Biochemist: The target is 2'-phosphotransferase from Neoptera.

Target sequence: MSTNDVFLSKTLSWLLRHSAATEGLSLTPEGFAPVSEVLNHRQLRGKFTVEDIQRIVESNNKQRFFLRQNGAILEIRANQGHSMQVTELELASYLNDPNVDVVHGTFFRNLDAIKRIGLSRMSRNHIHFTRDLALIRKNVQVLIYIDVAKALSDGIKFYMSSNGVILSPGNEKGILEPKYFWKIVKR

Starting binder: MTIELTDDERLVVAKILEVELKETIDYEYDKLYKGKSSEEDFEIFDMAEDMLDKVRDKLYDLEN

In silico complex, binder last:
Amino acid sequence: MSTNDVFLSKTLSWLLRHSAATEGLSLTPEGFAPVSEVLNHRQLRGKFTVEDIQRIVESNNKQRFFLRQNGAILEIRANQGHSMQVTELELASYLNDPNVDVVHGTFFRNLDAIKRIGLSRMSRNHIHFTRDLALIRKNVQVLIYIDVAKALSDGIKFYMSSNGVILSPGNEKGILEPKYFWKIVKR
Amino acid sequence: MTIELTDDERLVVAKILEVELKETIDYEYDKLYKGKSSEEDFEIFDMAEDMLDKVRDKLYDLEN
Repeated sequence: MSTNDVFLSKTLSWLLRHSAATEGLSLTPEGFAPVSEVLNHRQLRGKFTVEDIQRIVESNNKQRFFLRQNGAILEIRANQGHSMQVTELELASYLNDPNVDVVHGTFFRNLDAIKRIGLSRMSRNHIHFTRDLALIRKNVQVLIYIDVAKALSDGIKFYMSSNGVILSPGNEKGILEPKYFWKIVKR
Repeated sequence: MTIELTDDERLVVAKILEVELKETIDYEYDKLYKGKSSEEDFEIFDMAEDMLDKVRDKLYDLEN
């Protein structure tokens, strides 16, 4: 990778993973920014092209970035944590059927905060759920069932992989609010 | 030999590591921006990035 490609790659990582807010870069709930905004950022302006971005994303052996076309706008995201494994799951279908179970397993120690704030993706790209209780983490103490119809009608997106993993970026703040919890079951 | 930590202790350690790794990344990025990075510094940046990613996964799992 050239010296310019190294500079571009590490600047993309720094901006998208760590510094977007402080550098004034607006990210979607899923973590995407328009490539045009990124290329016009003070550290990159006038130095790189869309083709440079495409080359970096395609050649990166760690799959650090993901490009998508959103209408006329090309967007880029840094893959973070479980999202690096989920990059291939971004090709999974939207979940549009409100009758599919969407369940989050957690522990009693987290429940009060979750009931007050909601479920947060934190520094990850998505909040994780399952449709299949057999896939839930070992030793979870609490199951939170999501009102999928209400969440979908409010514009919350869900993605479903073929293996039963369900992902949501939450709202604009990366949160799935407690108003969407319709049943909480203690195990 | 391993050291057993409670979930509360794991949370404290993960939060400390998150702060320190972010500071390392910022320091290494500043060197890169100023054209002062060695190839070893590129590796430190990448390693800190990978470690921070793992730490953030742990933070998510501990708090959700």

The structures and binding changes are all computed, and none is confirmed by measurement.

Are histidine in place of Tyr29 and tryptophan in place of Leu32, in the binder's first helix, likely to make it stickier?

Structural biologist: No, it is predicted to be less sticky. His29 trades tyrosine's hydrogen bond to the target's Thr11 for one to Gln43, while Trp32 adds contact with target Val6. The extra bulk brings no apparent benefit, and the starting design remains the baseline.

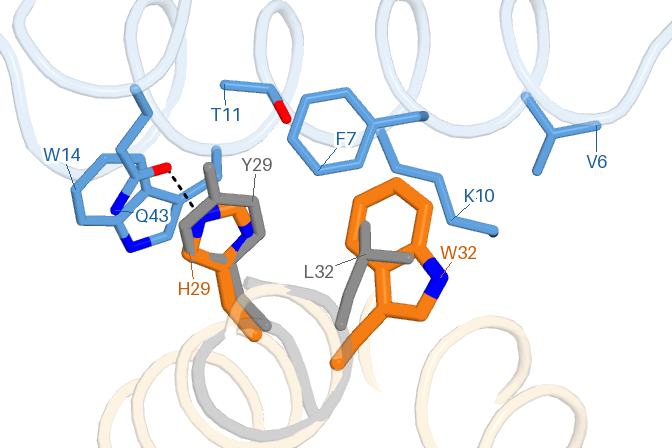
His29 and Trp32 beside target Phe7, Thr11 and Gln43, with old side chains gray, new ones orange and target residues blue. Only one of the repeated predictions is pictured each time, with dashes for its possible hydrogen bonds; some don't hold up in repeat predictions, and the text doesn't count them.

Biochemist: How do glutamate in place of Asp7 and tryptophan in place of Tyr33, also in that helix, affect binding's thermodynamic favourability?

Structural biologist: It is predicted to stay about level, so neither is kept. Trp33 gains contacts with the target's Trp14 and Thr11, but Glu7 loses the salt bridge to target Arg109. These may cancel.

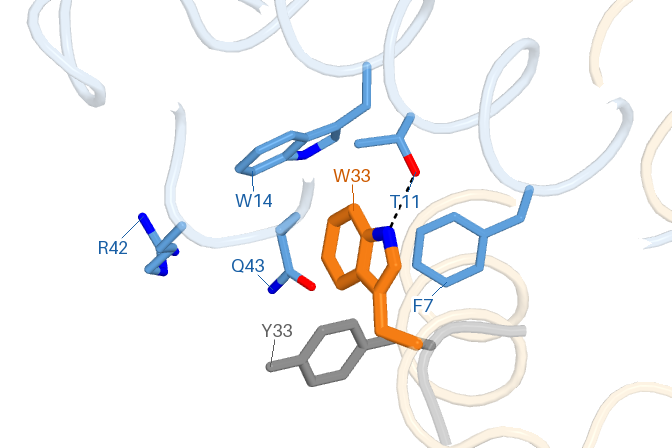
Tryptophan replacing Tyr33, near target Phe7, Thr11 and Trp14.

Biochemist: How does affinity change with methionine in place of Leu32, plus alanine for Tyr60 and arginine for Glu63 in the second helix?

Structural biologist: Predicted affinity falls sharply, and no reliable complex emerges. Alanine removes a ring that lay against the target's Arg121, Met122, Arg124 and Ile127. That is a plausible cause, though not isolated.

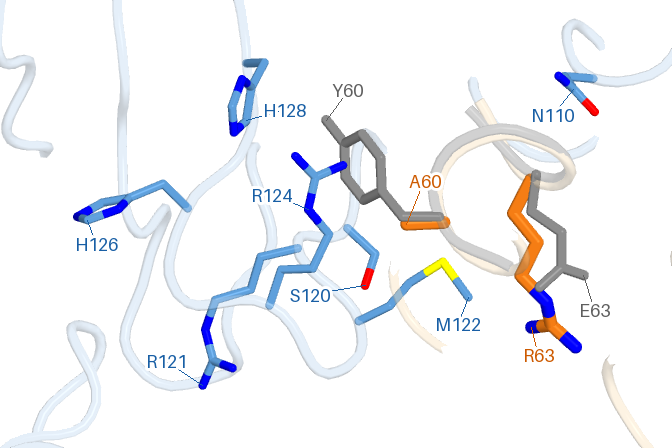
Ala60 and Arg63 overlaid on the earlier pose, near target Arg121, Met122 and Arg124.

Biochemist: Up, down or flat for asparagine in place of Phe42 and lysine in place of Arg56, in the second helix?

Structural biologist: Up, in the prediction, making this variant the baseline. Asn42 still touches the target's Lys10 but leaves Val6. Lys56 hydrogen-bonds to target Gln80 instead of His18, though it sits near the like-charged Arg17. The contacts don't clearly explain the gain.

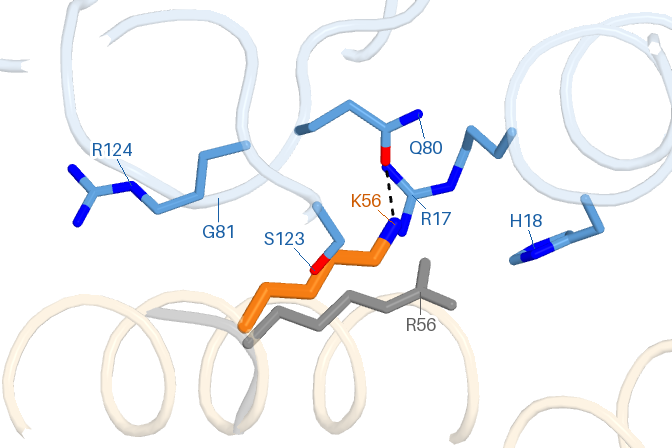
Lysine replacing Arg56, near target Arg17, His18 and Gln80.

Biochemist: Is the binder likely to be stickier with valine in place of Tyr29, tryptophan for Tyr33 and glutamine for the terminal Asn64?

Structural biologist: Yes, it is predicted to be stickier, and all three join the baseline. Val29 touches only the target's Trp14, while Trp33 spreads across Phe7, Thr11, Trp14 and Gln43, taking over the hydrogen bond to Thr11. A small neighbour may give the indole room. The longer Gln64 adds packing against target Ser120 and Met122.

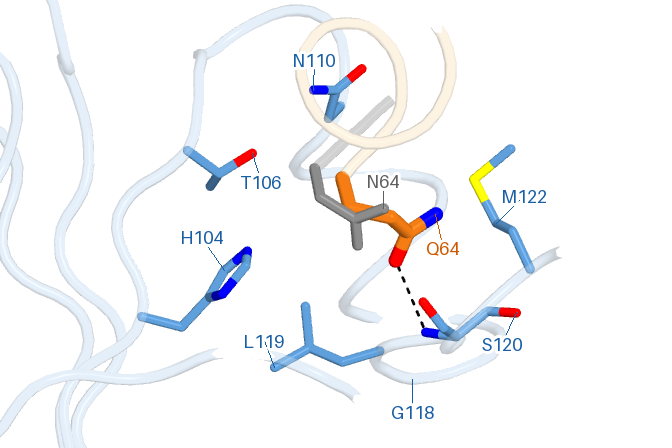
Glutamine replacing Asn64, near target His104, Thr106, Ser120 and Met122.

Biochemist: What happens to thermodynamic favourability with leucine in place of Lys22 in the first helix, and glycine for Phe45 and proline for Asp46 in the second?

Structural biologist: It is predicted to drop steeply, with no dependable binding arrangement. Lys22 lay against the target's His18, Phe45 against its Lys10, and Asp46 paired with that lysine's charge. Glycine and proline remove those Lys10 partners and may also disrupt the helix.

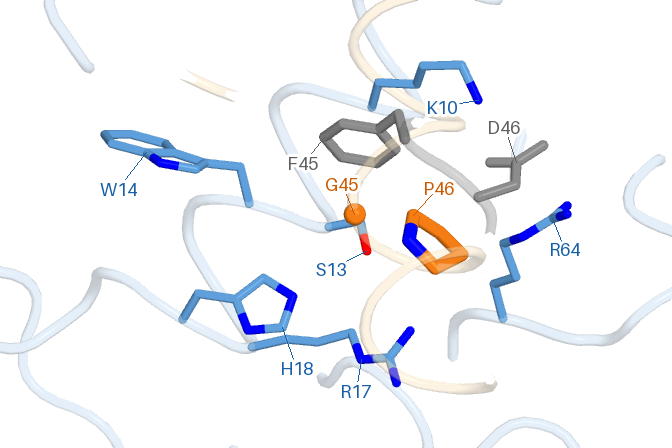
Gly45 and Pro46 overlaid on the earlier pose, near target Lys10 and Trp14.

Biochemist: How do tyrosine in place of Phe45 and isoleucine in place of Glu49, a turn further along, change affinity?

Structural biologist: Predicted affinity is about unchanged, and the baseline stands. Ile49 gives up a salt bridge to the target's Arg17 and side-chain hydrogen bonds to Ser13 and His18, but nestles against all three. That packing, with Tyr45's new hydrogen bonds to the target backbone, may compensate.

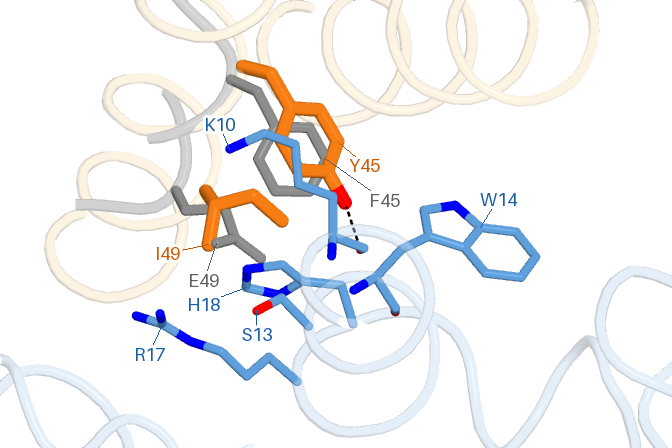
Tyr45 and Ile49 beside target Lys10, Ser13, Arg17 and His18.

Biochemist: Up, down or flat for glutamate in place of Val29 and serine in place of Tyr60?

Structural biologist: Far down, as modelled. Glu29 gains a hydrogen bond to the target's Thr11, but Ser60 reaches only Arg124, abandoning Arg121, Met122 and the backbone of His128. Both variants that shrink Tyr60 fare badly, suggesting this site wants a large ring, though each carries other replacements.

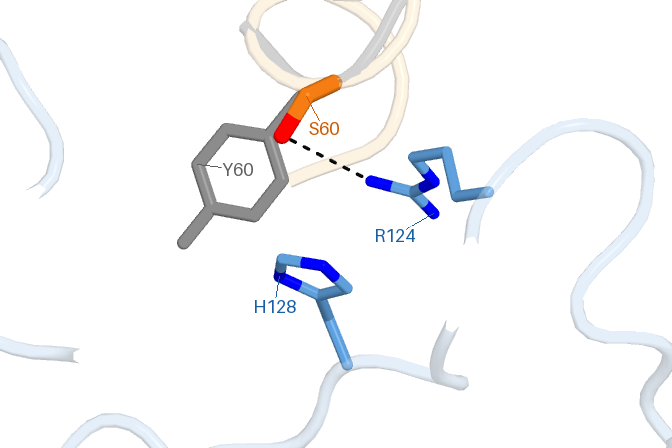
Serine replacing Tyr60 near target Arg124 and His128, with the old binder overlaid on the new pose.

Biochemist: Are tryptophans in place of Asp57 and Asp61, late in the second helix, likely to make the binder stickier?

Structural biologist: No, less sticky by the prediction, and the binder shifts position. Trp57 trades a salt bridge to the target's Arg124 for contact with Met84. Asp61 only grazed the target, and Trp61 finds no stable partner. Acid may suit this arginine-rich area better than bulk.

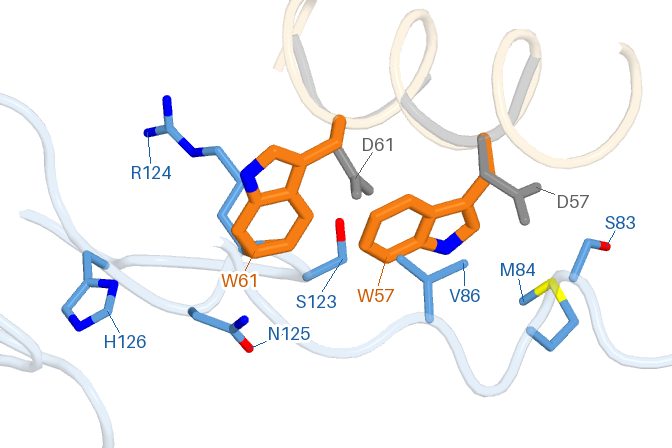
Trp57 and Trp61 near target Met84 and Arg124, with the old binder overlaid on the new pose.

Biochemist: How is thermodynamic favourability affected by valine in place of Ile25, in the first helix, and methionine in place of Glu63?

Structural biologist: It is predicted to rise, and both enter the baseline. Val25 leaves the target's His18 and just brushes Trp14, which the binder's Phe45 now contacts. Met63 rests against target Met122 as glutamate did, and a nonpolar chain may suit that neighbour better, though the credit can't be divided.

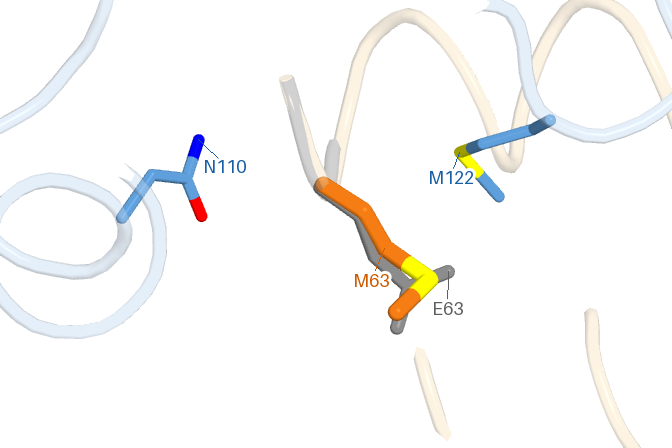
Methionine replacing Glu63, near target Asn110 and Met122.

Biochemist: What do histidine in place of Phe45 and glutamine in place of Asp57 do to affinity?

Structural biologist: They lower predicted affinity greatly, leaving no trustworthy pose. Histidine offers a smaller, more polar ring to the target's Lys10 and Trp14, and neutral glutamine cannot keep the salt bridge to its Arg124. Either could matter.

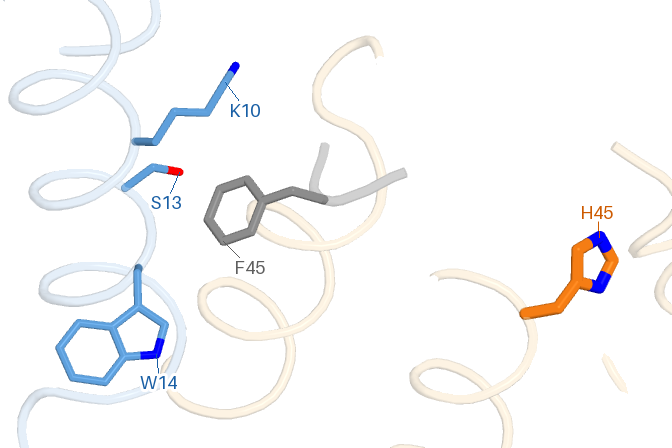
His45 overlaid on the earlier pose, near target Lys10, Ser13 and Trp14.

Biochemist: Up, down or flat for tyrosine in place of Trp33, phenylalanine for Glu49 and glutamate for Met63?

Structural biologist: Far down in the prediction, and the complex cannot be placed reliably. Two replacements restore starting residues, while Phe49 removes glutamate's polar links to the target's Ser13 and Arg17. The isoleucine variant tolerated that loss, so the ring's bulk or the reversions may be responsible.

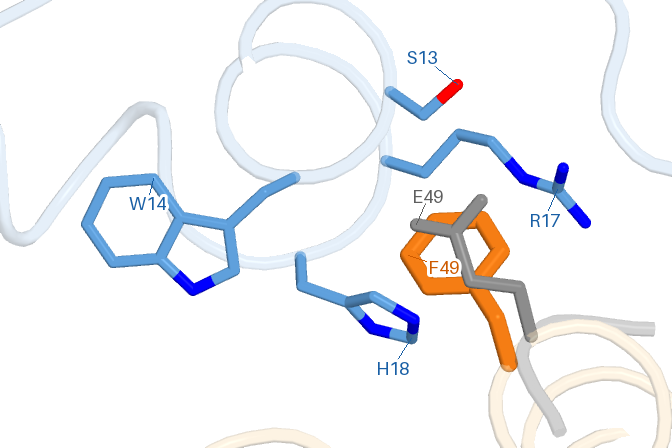
Phenylalanine replacing Glu49, near target Ser13, Arg17 and His18.

Biochemist: Are glutamates in place of Phe45 and Met63 likely to make the binder stickier?

Structural biologist: No, it is predicted to be far less sticky, with no credible pose. Glu45 could in principle pair with the target's Lys10, but sacrifices the ring lying against Lys10 and Trp14. Glu63 puts a charge back beside target Met122. Both sites seem to prefer nonpolar surface.

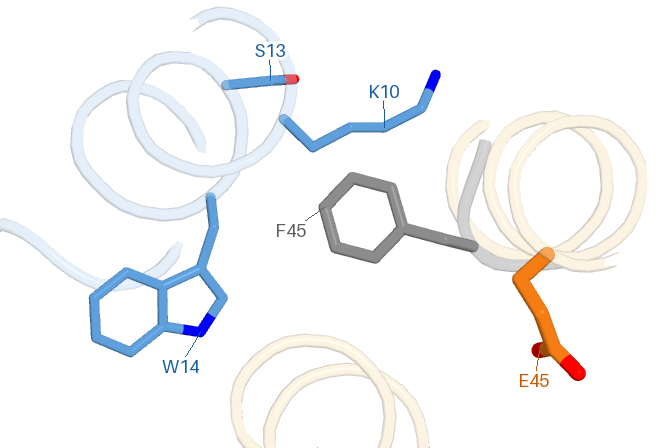
Glu45 overlaid on the earlier pose, near target Lys10 and Trp14.

Biochemist: How does thermodynamic favourability respond to isoleucine in place of Asp26 in the first helix, with threonine for Asp53 and glutamate for Asp57 in the second?

Structural biologist: It is computed to fall a long way, and the binder moves. Ile26 loses a hydrogen bond to the target's Trp14, and Thr53 loses the salt bridge to Arg17 and hydrogen bonds to His18 and Gly81. Glu57 keeps its charge but no longer holds target Arg124, so geometry may matter too.

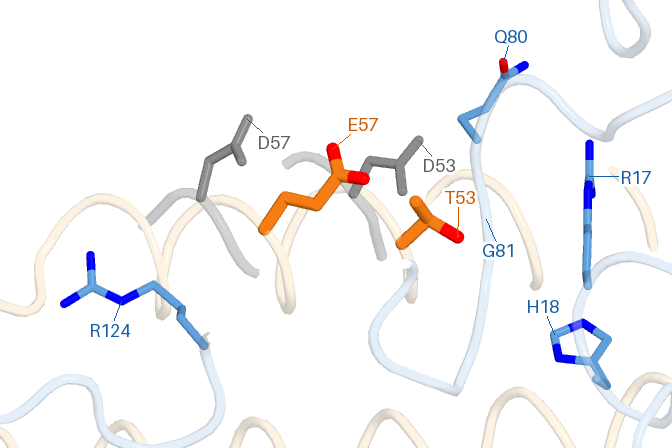
Thr53 and Glu57 near target Arg17, Gly81 and Arg124.

Biochemist: How do tyrosine in place of Trp33 and asparagine in place of Lys56 change affinity?

Structural biologist: Predicted affinity drops greatly. Tyr33 preserves most of tryptophan's contacts, including the hydrogen bond to the target's Thr11, but covers less surface. The shorter Asn56 still touches target Ser123 but loses His18, suggesting that reach matters here.

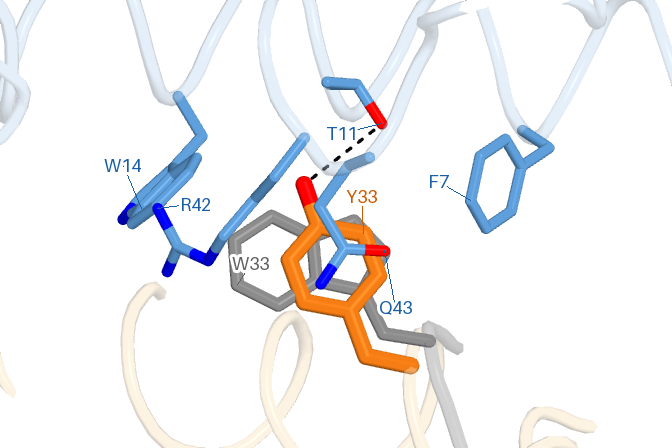
Tyrosine replacing Trp33, near target Phe7, Thr11 and Trp14.

Biochemist: Up, down or flat for tyrosine in place of Trp33 and asparagine in place of Gln64?

Structural biologist: Far down, as predicted binding goes. Tyr33 loses the target's Thr11 this time, and Asn64 keeps its hydrogen bonds but no longer lies against target Ser120 and Met122. Every variant that restores Tyr33 suffers, which points to tryptophan's value beside the binder's Val29 without isolating it.

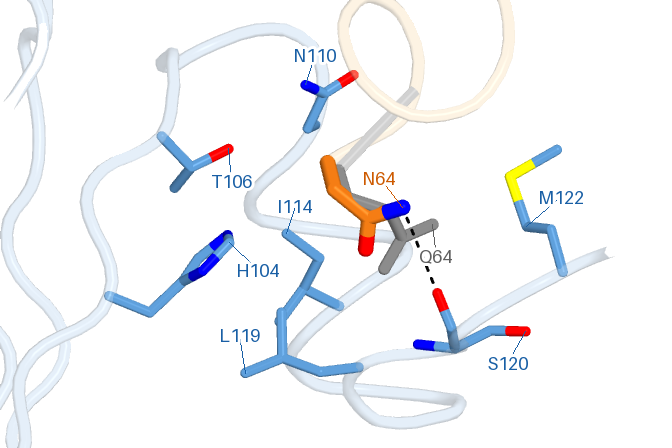
Asparagine replacing Gln64, near target His104, Ser120 and Met122.

Biochemist: Which design comes out best overall?

Structural biologist: The baseline carrying Val25, Val29, Trp33, Asn42, Lys56, Met63 and Gln64. It is predicted to bind far better than the start, with a confidently modelled interface.

Its sequence: MTIELTDDERLVVAKILEVELKETVDYEVDKLWKGKSSEEDNEIFDMAEDMLDKVKDKLYDLMQ

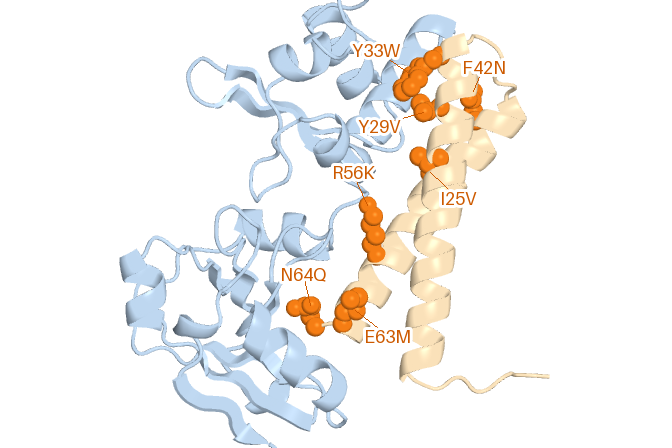
The final complex, with the target pale blue, the binder pale orange and side chains that differ from the start as orange spheres.

Biochemist: What does this target want from a binder?

Structural biologist: Against the target helix bearing Phe7, Lys10 and Trp14, the predictions favor tryptophan at binder position 33, a small neighbour at 29, and phenylalanine or tyrosine at 45. They favor acids at binder positions 46, 53 and 57, facing target Lys10, Arg17 and Arg124, and a long lysine at 56 reaching His18. Binder position 49 accepts glutamate, or isoleucine alongside Tyr45. Around the target's Met122 loop, they favor the binder's Tyr60, Met63 and Gln64.

Since the replacements come in groups, these preferences are inferences. The predictions argue against shrinking binder positions 33 or 60, losing the large ring at 45, putting glycine and proline in the second helix, and trading its aspartates for bulky or neutral residues.